The target is an Hpt domain-containing protein from Bauldia.

Target sequence: MSLHDAPPATSRRRLDAHRRPPIDMEHLKRQTFGDAELERRVLALFSREALRLVEKLKTTEAIDQRREVAHAIVGSARNVGAFPMADLAAQIEQSHAPVAGRLKALEQSVARTRDFISQYLGEG

Starting nanobody sequence: QVQLQESGGGLVQAGGSLRLTCALSERLFSDYVVGWFRQPPGKEREFVASLLVEDGSTHYTDSVKGRFTISRDNAENTLYLQMNSLKTEDTAVYYCAAAHLLNWIPSPSSAYWGQGTQVTVSS

The two are predicted to dock like this:
Amino acid sequence: MSLHDAPPATSRRRLDAHRRPPIDMEHLKRQTFGDAELERRVLALFSREALRLVEKLKTTEAIDQRREVAHAIVGSARNVGAFPMADLAAQIEQSHAPVAGRLKALEQSVARTRDFISQYLGEG
Amino acid sequence: QVQLQESGGGLVQAGGSLRLTCALSERLFSDYVVGWFRQPPGKEREFVASLLVEDGSTHYTDSVKGRFTISRDNAENTLYLQMNSLKTEDTAVYYCAAAHLLNWIPSPSSAYWGQGTQVTVSS
Repeated sequence: MSLHDAPPATSRRRLDAHRRPPIDMEHLKRQTFGDAELERRVLALFSREALRLVEKLKTTEAIDQRREVAHAIVGSARNVGAFPMADLAAQIEQSHAPVAGRLKALEQSVARTRDFISQYLGEG
Repeated sequence: QVQLQESGGGLVQAGGSLRLTCALSERLFSDYVVGWFRQPPGKEREFVASLLVEDGSTHYTDSVKGRFTISRDNAENTLYLQMNSLKTEDTAVYYCAAAHLLNWIPSPSSAYWGQGTQVTVSS
């Protein structure tokens, strides 16, 4: 097994082929016009708000209220480029069925995204 | 529910100056960003300058750096754009905008926009 030819293509290509990063940073940089301070503040706020909203979603039983919370997650996630999170929240927003499995998946996506933001901002 | 109204546009010769004013109907929270956009003839609306309400930090598109200054009156709900050394390429309708940081994609549904003020720079 030679490691001299190239980095393991599996690790790099599995990330590309398996799943997009939690936040599309090229998207966010376009939306913030290359303003690094705006970018950092948007990320910090989104990290807190995504957690708050998914926790609120977990305790919301009325279907109309659930859709409103899910809609807020979809909107803010798309704005910052958290597209995997937005897709999961949209499935909850559009569902007429019980959402427990989808809610768990969304919760995991929020956790991954918050971890990514923490690393990006250099916070412990 | 925030209403914005631009003023101060007009006709000016190249090399001249104008100061645009944006009156906001309400005081903005610290997690807002405000800014100026412009729409040149036949082109899409483009970013000019932004200011974060919390600490006053600013950002400019490259073509206006050193010539334009965005500022805000802390005692008033007023945003300014000082435009110096104007060029014919600066001719556009200028819009002010305000948005919550999480909704910073400037669009009709995610930001508050003024109606615009025309700036025409003649040679």

All structures and binding changes here are computed predictions, not laboratory measurements.

## D55L and L101R

What do D55L in the nanobody's CDR2 loop and L101R in its CDR3 loop do to binding? They reduce it, as predicted against the starting design. Neither version has a reliable placement on the target, so contacts cannot explain the drop. The start remains the reference, meaning the best design so far, from which each new mutant is made.

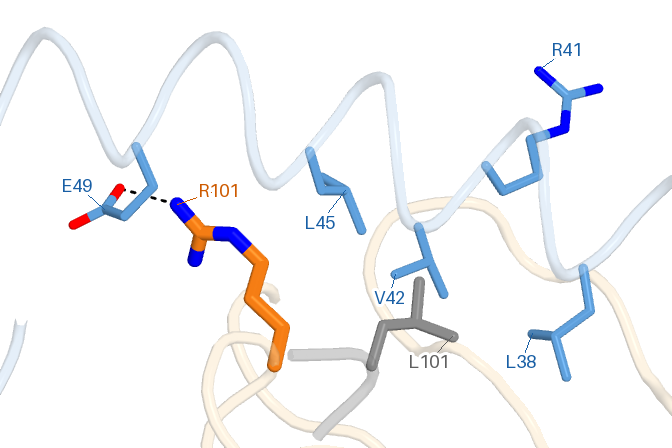
L101R near target L38, R41, V42, L45 and E49, with the old side chain gray, the new one orange and target residues blue. The close-ups each come from a single predicted structure, whose polar contacts are dashed; the description keeps to bonds found in a majority of the models.

## S57R and S109D

Is binding better after S57R in CDR2 and S109D in CDR3? Yes, it is predicted to be far better. The nanobody now settles into a defined position, with R57 lying against target D35 and E37 and forming a salt bridge to D35.

Arginine's long, positive side chain suits this acidic patch. Binder D109 makes no lasting contact, so R57 is the likelier cause, though the pair does not isolate it. Both substitutions enter the reference.

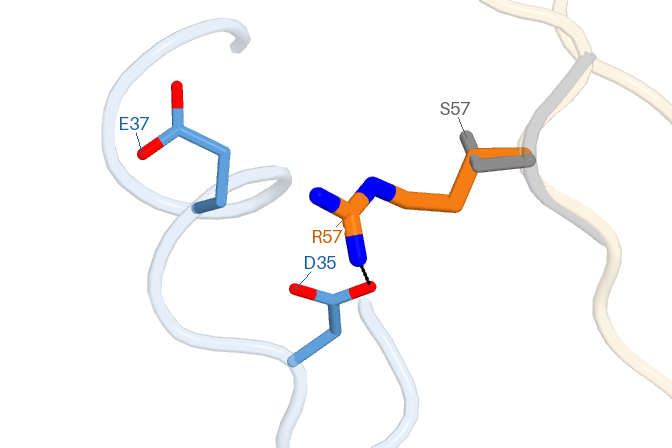
S57R beside target D35 and E37, with the old binder laid onto the new pose.

## N103G and W104F

Does a mutant with N103G and W104F in CDR3 bind about as well as the reference? No, its predicted binding is worse. Binder N103 brushes target G75, S76 and N79, while glycine keeps only the touch on N79. W104 grazes target Q31 and N79, but phenylalanine finds no consistent partner. Shrinking both residues may give up light but useful contacts.

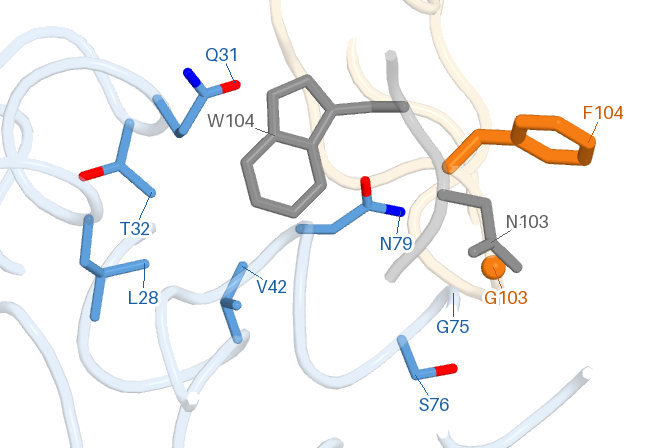
N103G and W104F near target Q31, T32, G75, S76 and N79.

## L102I and I105L

How do L102I and I105L in CDR3 affect binding? The prediction is essentially unaltered. Like leucine, I102 rests against target L45, F46, E49 and S76, with its backbone hydrogen-bonded to N79. Binder position 105 still meets target Q31. These swaps preserve size and hydrophobicity, which probably explains the tolerance, but neither is carried forward.

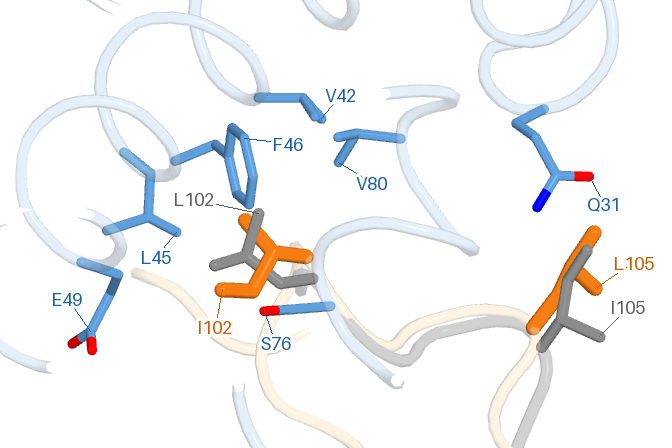
L102I and I105L with target Q31, L45, F46, E49 and S76.

## L101H and N103L

Do L101H and N103L improve binding? No, the modelled result is far worse. In the reference, L101 sits against target L38, V42 and L45, a hydrophobic stretch of helix that polar histidine plausibly suits poorly. N103L also removes an amide beside target S76 and N79. The mutant cannot be placed with confidence, and either substitution could be responsible.

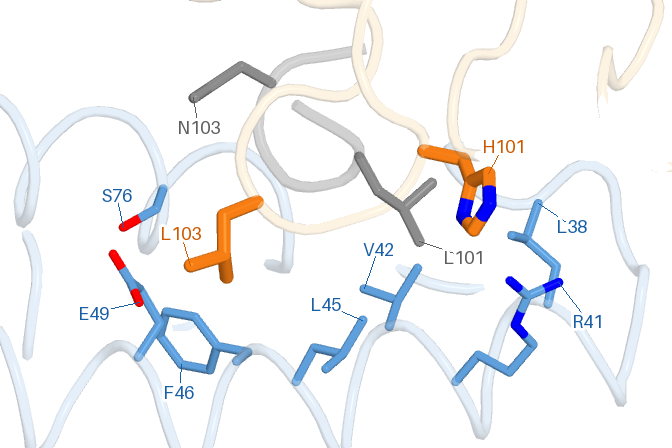
L101H and N103L near target L38, V42, L45 and S76.

## D55S and L101P

Is it true that D55S with L101P leaves binding about the same? No, it is predicted to weaken. Serine loses the salt bridge from binder D55 to target R41. Proline keeps target L45 but no longer reaches L38 or V42.

The whole nanobody also shifts. Its L52 gains target E37, and its H59 and W104 make new contacts with target F33. Meanwhile, target D35 loses its packing with R57 and its hydrogen bond with H59, and binder L102 leaves target S76. The gains apparently fail to cover the losses.

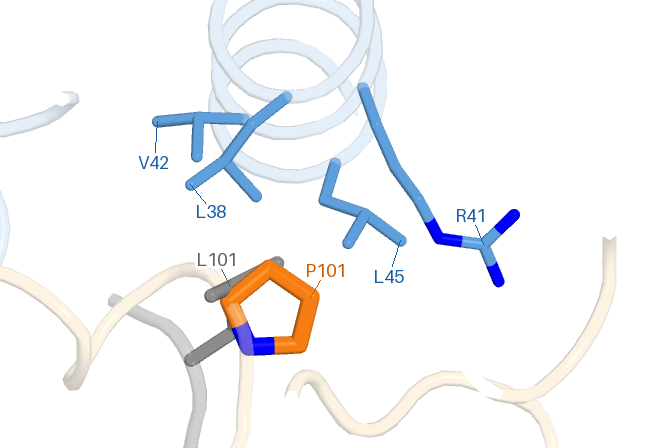
L101P beside target L38, R41, V42 and L45.

## R57G and N103F

What follows from R57G with N103F? Predicted binding falls sharply, and no dependable placement remains. Glycine has no side chain to replace R57's salt bridge to target D35 or its packing against E37. That is a plausible cause, although the new ring at binder position 103 could also contribute.

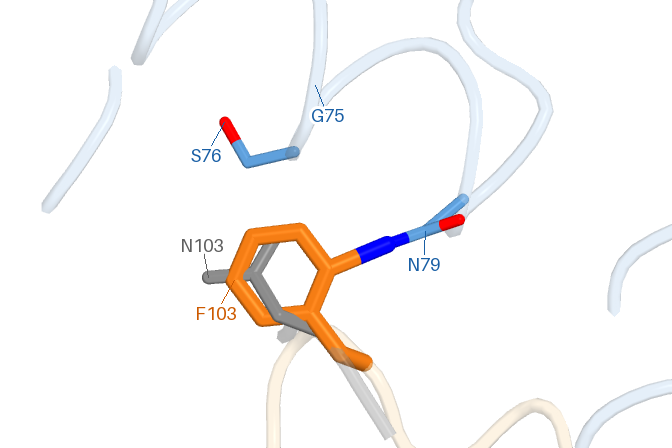
N103F near target G75, S76 and N79.

## H59R and L102Y

Is binding stronger with H59R in CDR2 and L102Y in CDR3? No, it is computed to be much weaker. Binder H59 nestles against the target's loop residues F33 and D35, hydrogen-bonding to D35, while L102 lies against the helical surface around target L45 and F46.

Arginine may not reproduce histidine's fit, despite a charge that complements D35, and tyrosine may be too bulky for leucine's place. With the mutant's position uncertain, both remain guesses.

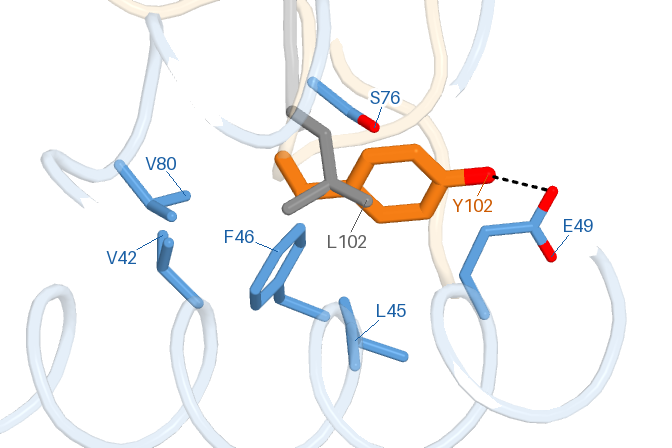
L102Y among target L45, F46, E49, S76 and V80.

## R57S and N103Y

Does a mutant carrying R57S and N103Y roughly match the reference? No, it is expected to bind far worse, and it has no well-defined position. Restoring serine removes the positive charge that pairs with target D35, echoing R57G. Again binder position 103 changes too, so this mutant cannot tell us what tyrosine does alone.

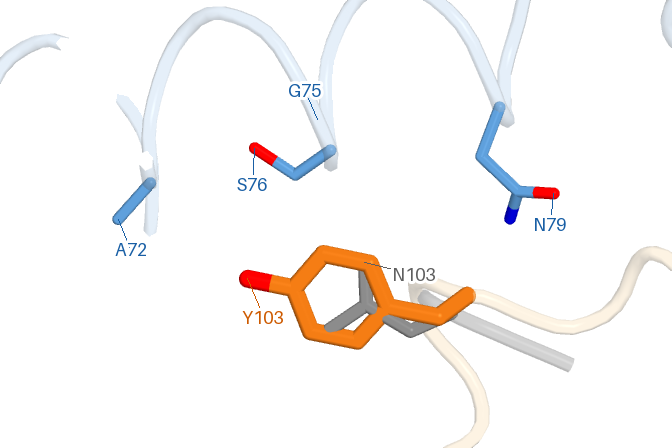
N103Y near target A72, G75, S76 and N79.

## N103Y and I105P

What happens when N103Y is paired with I105P? Predicted binding improves. Where asparagine only skims the surface, Y103 presses against target G75 and S76 and hydrogen-bonds to the backbone of A72. These small helix residues probably leave room for a flat ring. P105 trades isoleucine's packing on target Q31 for light touches on Q31 and N79, and binder L52 picks up target R41.

Both substitutions join the reference, with the credit undivided. Since tyrosine can be accommodated, R57S looks like the main problem in the previous mutant.

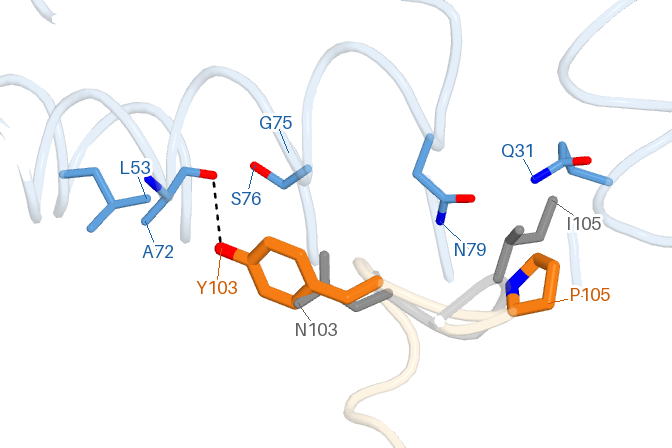
N103Y and I105P with target Q31, A72, G75, S76 and N79.

## L102F and Y103N

Do L102F and Y103N make a better binder? No, the prediction is much worse, with no trustworthy placement. The mutant gives up the tyrosine that bonds to target A72 and enlarges the residue facing target L45 and F46. Earlier references hold their position with N103, so a ring at 102 is again suspect, though not proven at fault.

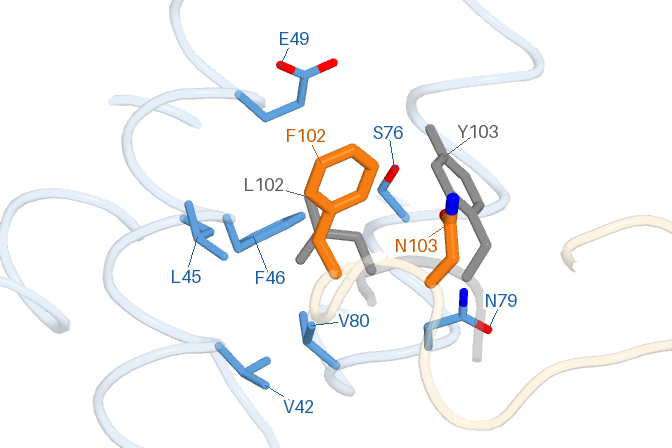
L102F and Y103N near target L45, F46, E49, S76 and N79.

## L101F

Is L101F alone about neutral? No, it greatly weakens predicted binding and leaves the nanobody's position unresolved. Phenylalanine is hydrophobic too, so the patch formed by target L38, V42 and L45 seems to select for shape as well. Branched leucine may fit where a broad, rigid ring cannot.

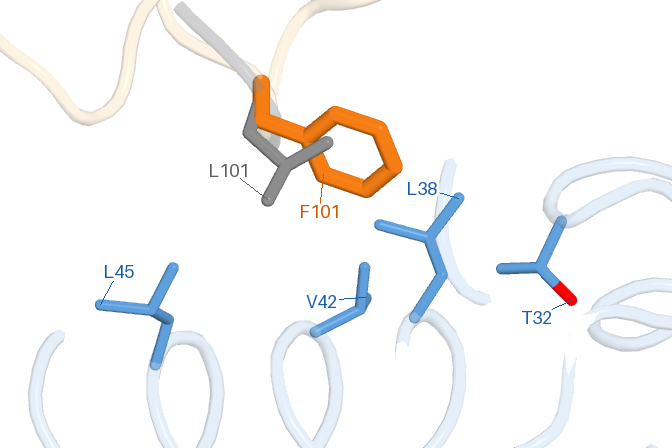
L101F beside target T32, L38, V42 and L45.

## Y103W

What is the effect of Y103W? Modelled binding drops steeply. Tryptophan lies against target A72 and G75, but loses tyrosine's hydrogen bond to the A72 backbone and its packing on S76. This single substitution suggests that tyrosine's hydroxyl and ring size matter more than sheer aromatic surface.

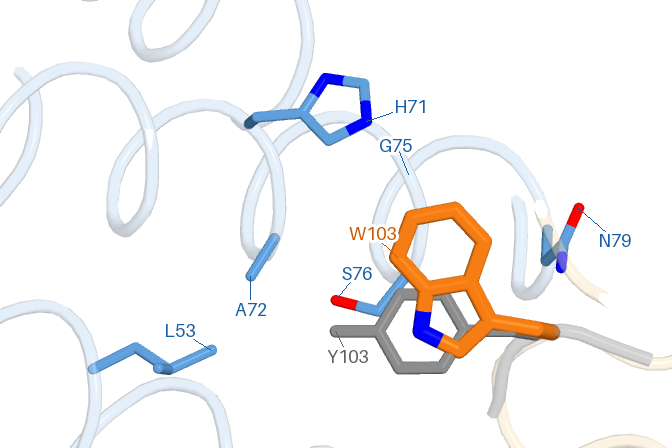
Y103W near target H71, A72, G75 and S76.

## L52R and Y103I

Is binding better after L52R in CDR2 and Y103I in CDR3? No, it is predicted to be far worse. Binder L52 rests against target R41, so arginine could bring like charges together, while isoleucine lacks both the ring and the hydroxyl of Y103. No reliable structure emerges to support either explanation.

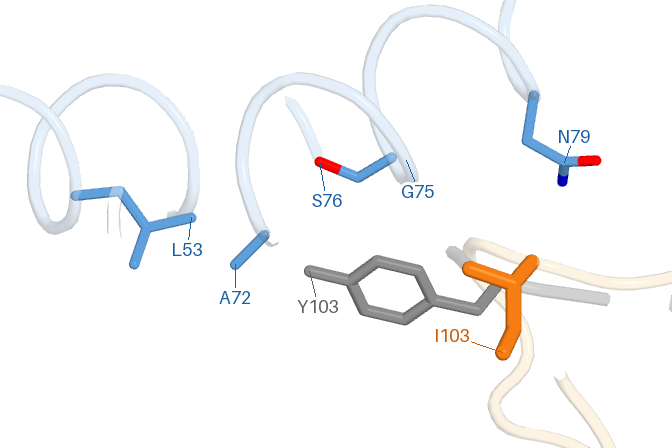
Y103I near target A72, G75, S76 and N79.

## P106G

Does P106G in CDR3 bind about equally to the reference? No, it is predicted to bind far better. Proline makes no persistent contact, whereas the G106 backbone hydrogen-bonds to target N79. Glycine frees a backbone NH and allows more conformations, which may let the loop settle against the helix.

The effects spread. Binder S30 in CDR1 gains a backbone hydrogen bond to target R41, and binder L52 moves from R41 to target L38. Binder D55 loses its salt bridge to R41 and ends up near the like charge of target E37, an apparently affordable cost. P106G joins the reference.

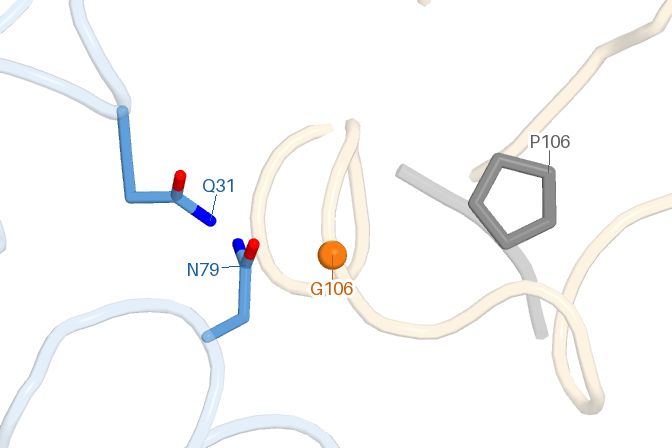
P106G beside target Q31 and N79, with the old binder laid onto the new pose.

## L52R

What does L52R do on its own? It strongly reduces predicted binding. Arginine gains a salt bridge to target E37 but gives up leucine's packing on L38. Binder S30 also loses its bond to target R41, E54 its packing on R41, and H100 its packing on target L45. A new charge pair seemingly cannot repay that disruption, and the reference keeps leucine.

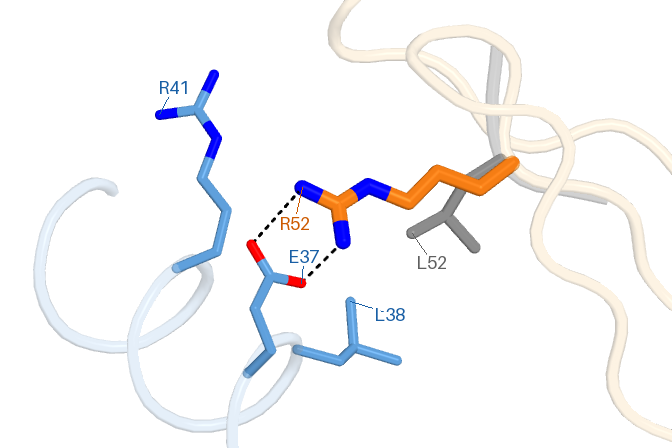
L52R among target E37, L38 and R41.

## What this target wants

The best design is the P106G mutant, which also carries S57R, N103Y, I105P and S109D. It is predicted to bind far better than the start, with a confidently modelled interface.

Final sequence: QVQLQESGGGLVQAGGSLRLTCALSERLFSDYVVGWFRQPPGKEREFVASLLVEDGRTHYTDSVKGRFTISRDNAENTLYLQMNSLKTEDTAVYYCAAAHLLYWPGSPDSAYWGQGTQVTVSS

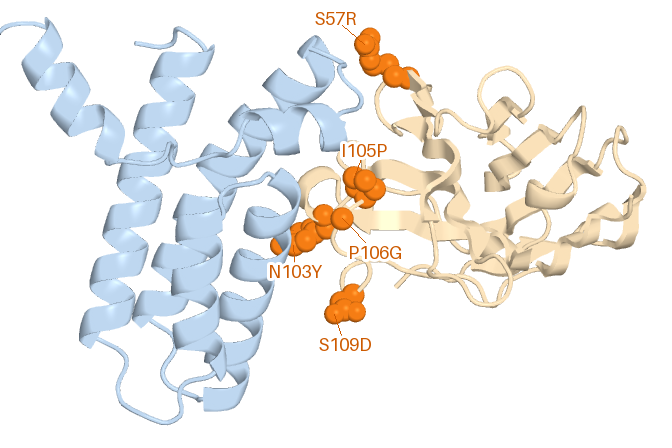
The final complex, with the target pale blue, the binder pale orange and side chains that differ from the start as orange spheres.

In CDR3, the predictions favor medium-sized aliphatic side chains against the target's hydrophobic helical surface: leucine at 101 for L38, V42 and L45, and leucine or isoleucine at 102 for L45 and F46. They favor tyrosine at 103 against target A72, G75 and S76, and glycine at 106, where the loop's backbone engages target N79.

In CDR2, they favor R57 beside the target's acidic D35 and E37, H59 against target F33 and D35, and leucine at 52 against target L38. Binder D31 and E54 form salt bridges with target R41, though no mutant tests them.

The clearest substitutions to avoid are L101F, Y103W and L52R, each of which sharply lowers predicted binding alone. Removing R57, replacing H59 with arginine or putting a ring at 102 also looks unfavorable, on the weaker evidence of paired substitutions.